# Mutating a minibinder against MraZ

The target is the transcriptional regulator MraZ from an unclassified member of the candidate division Zixibacteria.

Target sequence: MTAFKGTYKYSVDEKGRVNIPAKFRKSTSSTTHDVFVLTRGLEGCLFVYPVEEWEKVEEKLKRLEFTQKKTRLFERHLLPNASDAVLDRQGRITIPTNLLEFARIKKEVLILGVLERIEIWDPEIYNQYLASAEKTYEEIAEELFRPEE

Starting binder sequence: MLTEEEIKEKAKEISKFDSGQLTVEAEEGKIIVNVERLDEGKLEITVFDENGDYIESAEIPKEAKEALKKAMEKTPKNSAEYQVLFFVLLLLQ

All structures and binding outcomes here are computed predictions, not experimental measurements.

## D18S and E36R

The mutant carrying D18S and E36R ranks worse than the starting binder, which remains the template. Binder loop residue D18 makes a backbone hydrogen bond with target T7 and rests against Y8. On the binder's second strand, E36 lies against target Y8, P21 and A22 and hydrogen-bonds to Y10 and the backbone of A22 and K23. The mutant cannot be placed reliably. Charge reversal at position 36 may disrupt those bonds, but neither mutation is tested alone.

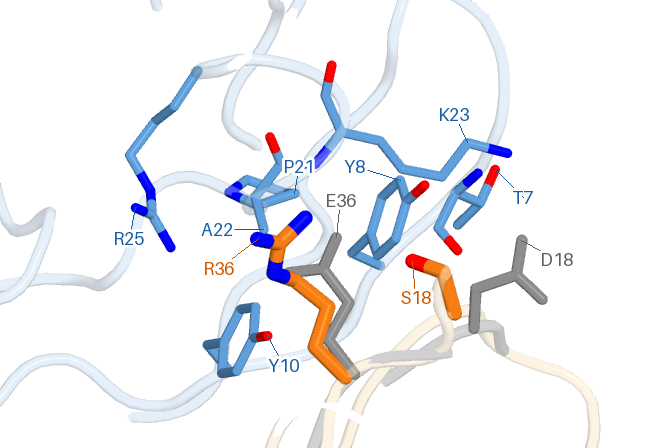
E36R and D18S are laid onto the template's pose near target T7, Y8, Y10, A22 and K23, with old side chains gray, new ones orange and target residues blue. Only one of the repeated predictions is pictured each time, with dashes for its possible hydrogen bonds; only those that persist from model to model count as bonds in the text.

## S19I

Predicted binding is weaker with S19I, and the template is kept. S19, on the binder's first strand, fits against target Y8 and Y10 and hydrogen-bonds to the backbone of K9. No dependable pose emerges with isoleucine, whose larger, branched side chain may crowd the target backbone.

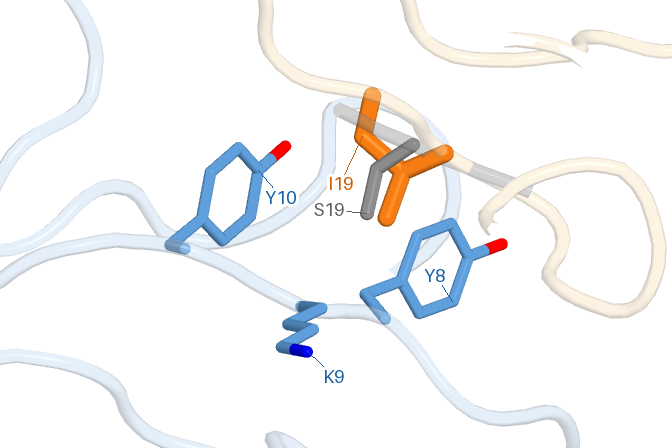
S19I is shown with target Y8, K9 and Y10.

## S19F and E36Q

Combining S19F with E36Q weakens the modelled interaction, so neither is retained. Phenylalanine puts a large ring where serine approaches target K9, while glutamine removes the binder's negative charge beside target A22 and K23. Either could be responsible, and the mutant's placement is too uncertain to reveal its contacts.

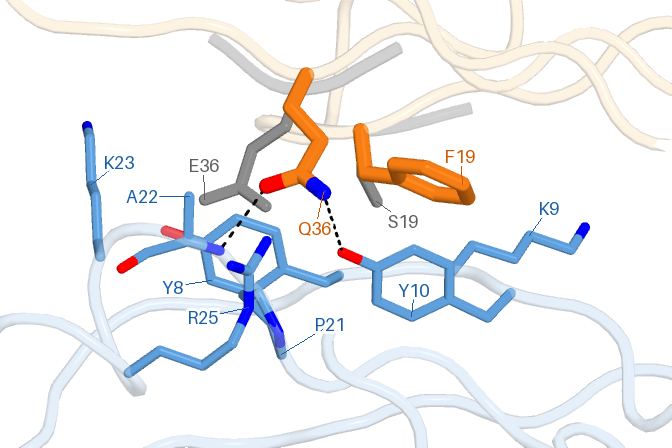
E36Q and S19F appear with target Y8, K9, Y10, P21, A22 and K23.

## F17L

The F17L mutant is inferior by the score and is set aside. Binder loop residue F17 lies against target T7, K9 and L110. Leucine is also hydrophobic, yet yields no trustworthy pose, which suggests that hydrophobicity alone is not enough here.

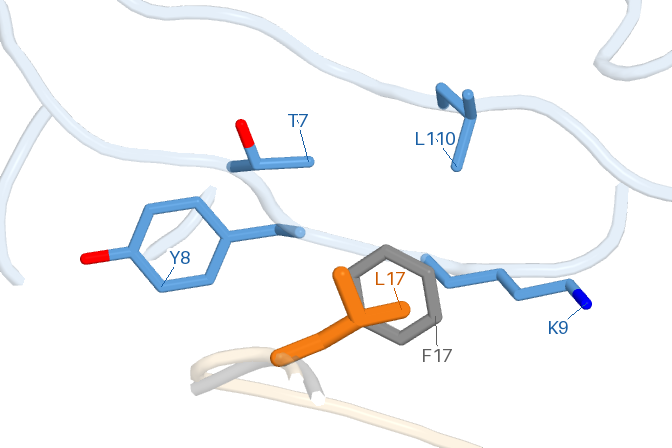
F17L is drawn beside target T7, Y8, K9 and L110.

## Y54F

Y54F leaves the ranking about the same, and the template keeps tyrosine. Either ring at this binder loop position rests on target Q90, so the tyrosine hydroxyl appears to contribute little.

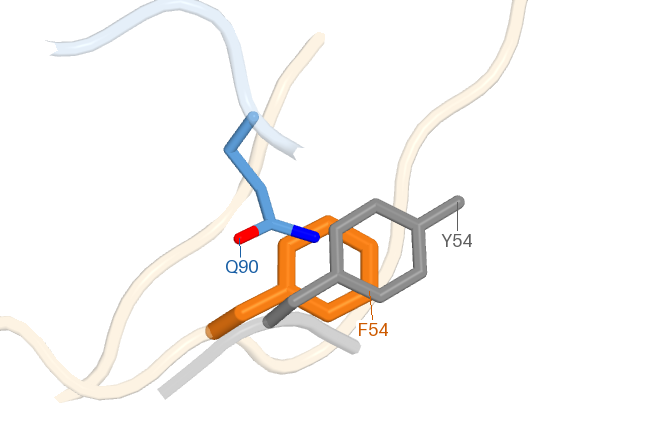
Y54F is shown next to target Q90.

## S19G

With S19G, predicted affinity rises sharply, and this mutant becomes the template. Glycine gives up serine's packing against target Y8 and Y10 and bonds to the K9 backbone through its own backbone. Binder D18 gains a hydrogen bond to the target T7 backbone, and the backbone of binder V35 gains one to target Y10. Binder E36 loses its bond to that tyrosine, and binder E44 its salt bridge to target R25. Removing the side chain probably lets the backbones fit more closely, consistent with the poorer results for mutants bearing isoleucine or phenylalanine here.

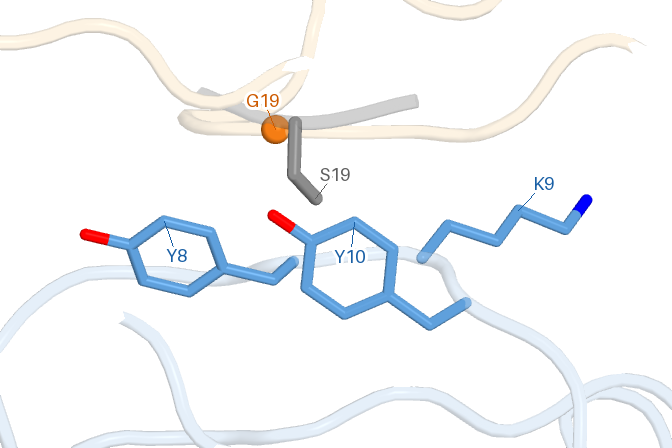
S19G appears alongside target Y8, K9 and Y10.

## K10Q

Predicted binding is essentially unchanged by K10Q, which is not adopted. K10, on the binder's first helix, forms a salt bridge with target E108, whereas glutamine makes no lasting contact. The bridge seems dispensable, perhaps because water competes well for both charges.

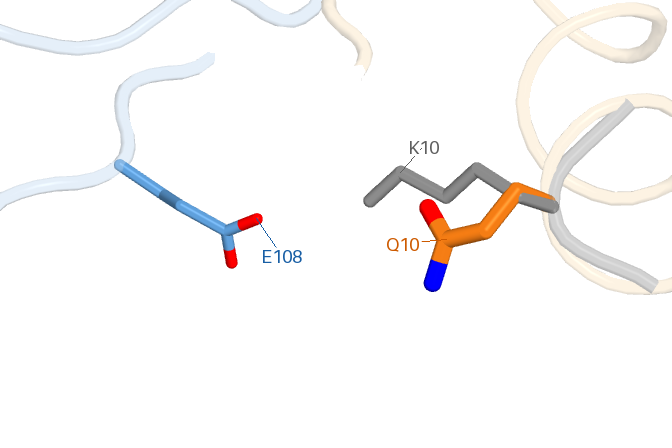
K10Q is shown with target E108.

## E36K

The E36K mutant ranks far worse, so the template retains glutamate. Binder E36 sits against target Y8, P21 and A22 and bonds to the backbone of A22 and K23; with lysine, the binder has no reliable placement. A carboxylate can accept hydrogen bonds from backbone NH groups, whereas a charged lysine cannot, which is a likely cause of the loss.

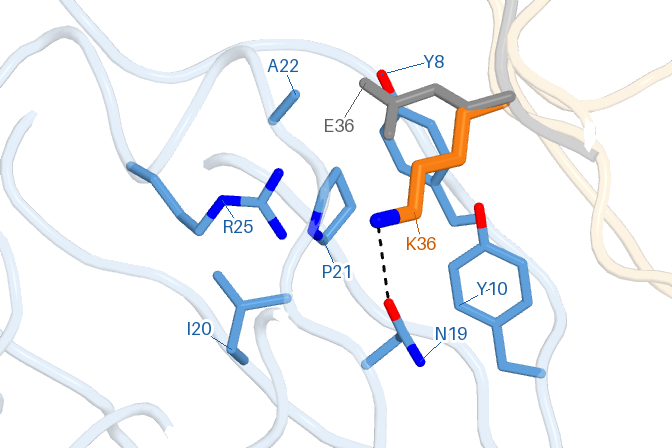
E36K is drawn among target Y8, Y10, P21, A22 and R25.

## F17I

F17I strengthens the modelled interaction and joins S19G in the template. Where phenylalanine touches target T7, K9 and L110, isoleucine touches only T7, so the contacts do not explain the gain. Its branching close to the backbone may suit the binder loop better than leucine's shape does, although leucine is tested only in the template with S19.

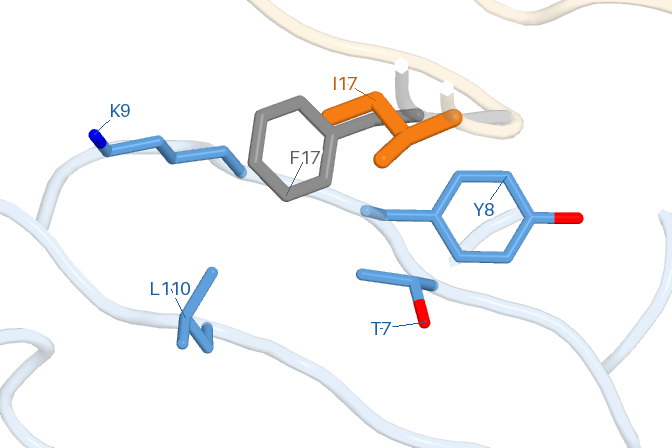
F17I appears with target T7, Y8, K9 and L110.

## Q21V and Y54N

Predicted affinity falls steeply when Q21V and Y54N are combined, and both are dropped. Q21, on the binder's first strand, lies against target Y10 and hydrogen-bonds to S11, while binder Y54 rests on target Q90. Valine lacks a polar side chain and asparagine lacks a ring, so both contacts may suffer. The mutant's pose is uncertain, and the two effects cannot be separated.

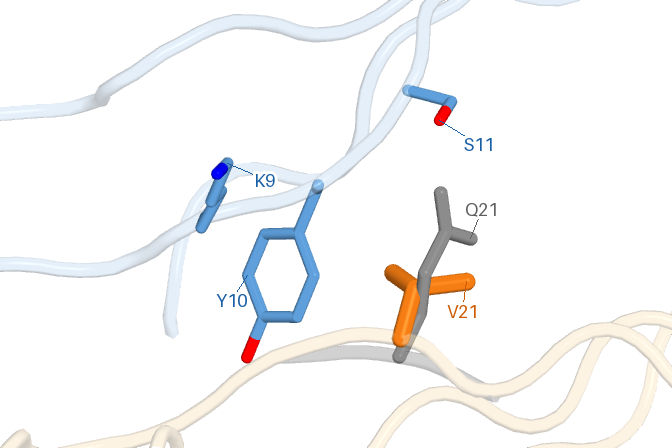
Q21V is laid onto the template's pose beside target K9, Y10 and S11.

## T46I and F48Y

The mutant with T46I and F48Y is superior by the score and becomes the template. Both positions lie on the binder's third strand. T46 has no persistent target contact, and I46 only grazes target N19 and Q90. Binder Y48 preserves phenylalanine's packing against target N19, Q90 and R92 and adds a hydrogen bond to N19. That bond is a plausible contributor, but the gain can be assigned only to the pair.

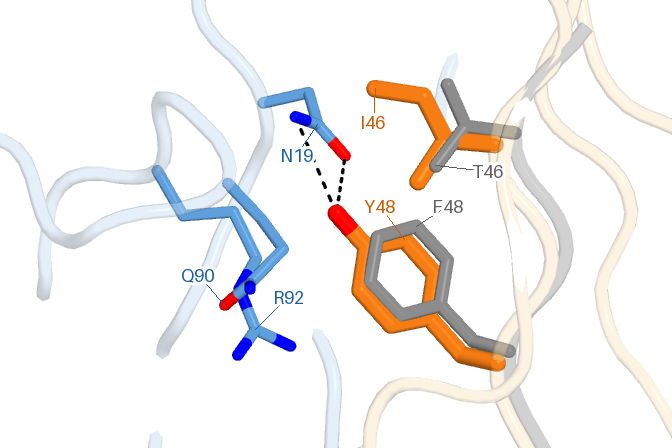
F48Y and T46I are shown with target N19, Q90 and R92.

## E36I

Predicted binding is much weaker with E36I, and the template stands. Isoleucine offers a nonpolar surface for target Y8 and P21, but its side chain cannot reproduce glutamate's hydrogen bonds to the target backbone at A22 and K23. No convincing pose is found, suggesting that this site needs polar bonding as well as packing.

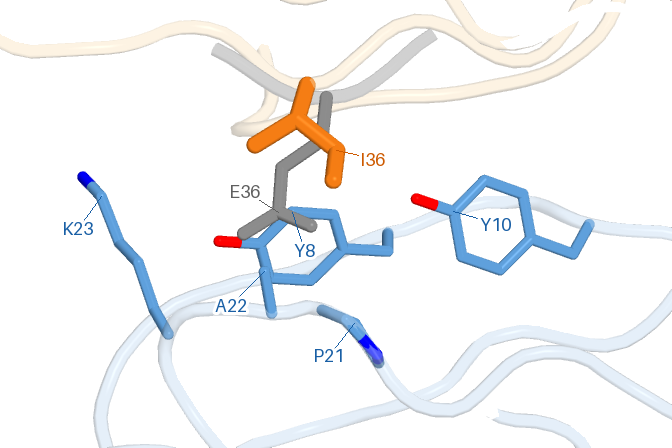
E36I is drawn near target Y8, Y10, P21, A22 and K23.

## E13S

The E13S mutant ranks about level with the template, which keeps glutamate. E13, on the binder's first helix, forms a salt bridge with target K9, and serine holds no stable contact. As at binder position 10, the charge pair appears to add little.

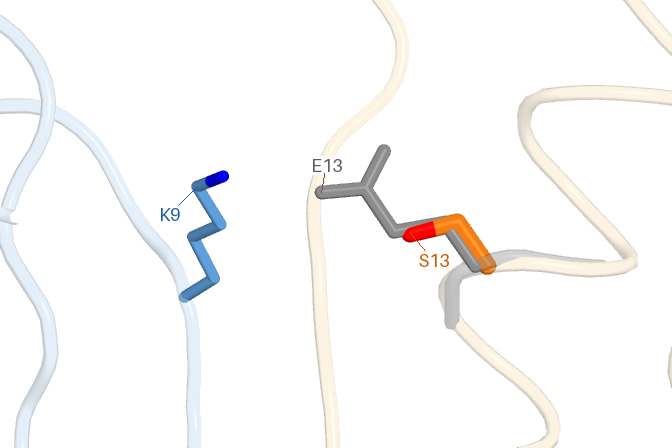
E13S appears next to target K9.

## N34A and E36K

Together, N34A and E36K make the modelled interaction far weaker, and neither is carried forward. N34, on the binder's second strand, lies against target Y10 and hydrogen-bonds to N19; alanine merely brushes them. Binder K36 still meets target Y8 but lacks glutamate's contacts with P21, A22 and K23.

Elsewhere, binder D39 loses its salt bridge to target K23, and the bond from binder Q21 to target S11 shifts to that residue's backbone. Contacts gained between binder K10 and target E108, and binder I17 and target K9, evidently do not compensate. Since E36K alone ranks far worse in an earlier template, the cost of N34A remains unknown.

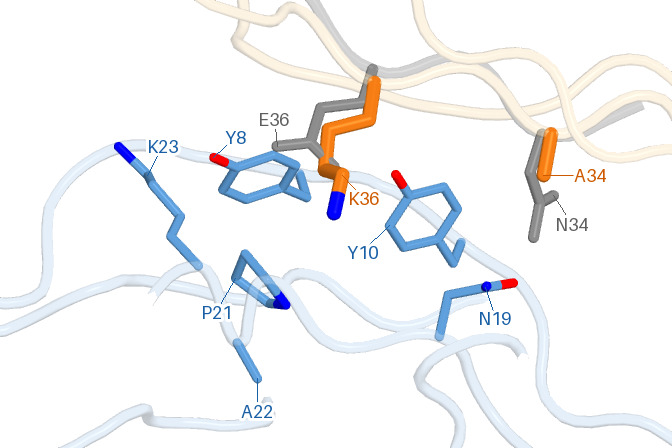
E36K and N34A are shown with target Y8, Y10, N19, P21, A22 and K23.

## E36W and N51Q

The mutant combining E36W and N51Q is far inferior by the score, leaving the template unchanged. Binder W36 spreads across target Y8, Y10, N19, P21 and A22 but loses the hydrogen bonds to the A22 and K23 backbone. Binder loop residue N51 lightly touches target D13 and R17, and Q51 grazes only R17. The lost bonds are the likelier cause, in keeping with the other mutants at position 36, though a contribution from N51Q cannot be excluded.

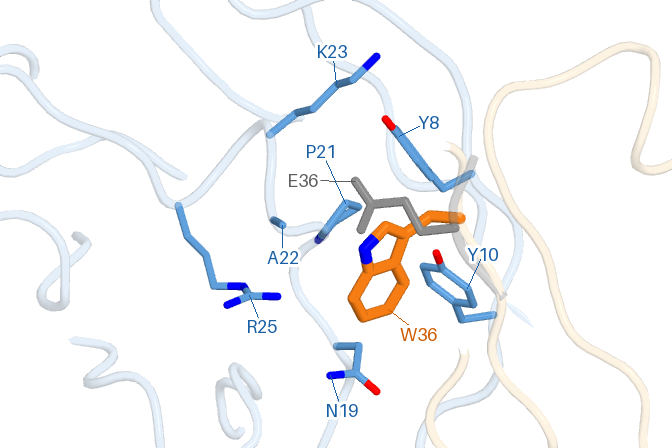
E36W is drawn among target Y8, Y10, N19, P21, A22 and K23.

## The final design

The best design carries F17I, S19G, T46I and F48Y. It ranks far better than the starting binder, and its interface is predicted with confidence.

Final binder sequence: MLTEEEIKEKAKEISKIDGGQLTVEAEEGKIIVNVERLDEGKLEIIVYDENGDYIESAEIPKEAKEALKKAMEKTPKNSAEYQVLFFVLLLLQ

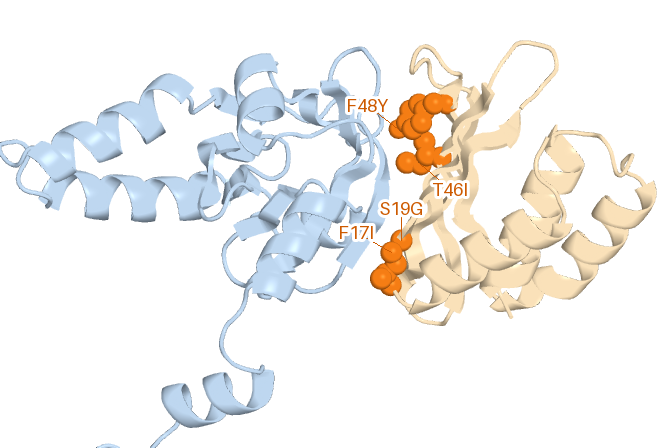
The whole final complex shows the target in pale blue and the binder in pale orange, with side chains that differ from the start as orange spheres.

## What MraZ wants from a binder

The predictions favor a close backbone fit along target T7 to Y10, made by binder D18, G19 and V35. Glycine is strongly preferred to serine at binder position 19, and bulk there is best avoided. At binder position 17, isoleucine, which meets target T7 and Y8 in the final complex, ranks above phenylalanine, while leucine ranks below it.

They also favor glutamate at binder position 36, where it combines packing with hydrogen bonds to the backbone of target A22 and K23. Every tested mutant that replaces it ranks worse, and lysine and isoleucine each cause a large predicted loss alone.

Near target N19, Q90 and R92, the favored binder pair is I46 with Y48, whose polar ring both packs and hydrogen-bonds. Either tyrosine or phenylalanine serves at binder position 54. The binder's polar Q21 and N34 and acidic D39 are sensible to preserve, although their individual contributions are untested. The salt bridges from binder K10 and E13 can each be lost with little predicted effect. Above all, the predictions argue against crowding position 19 or trading the carboxylate at position 36 for a positive or hydrophobic side chain.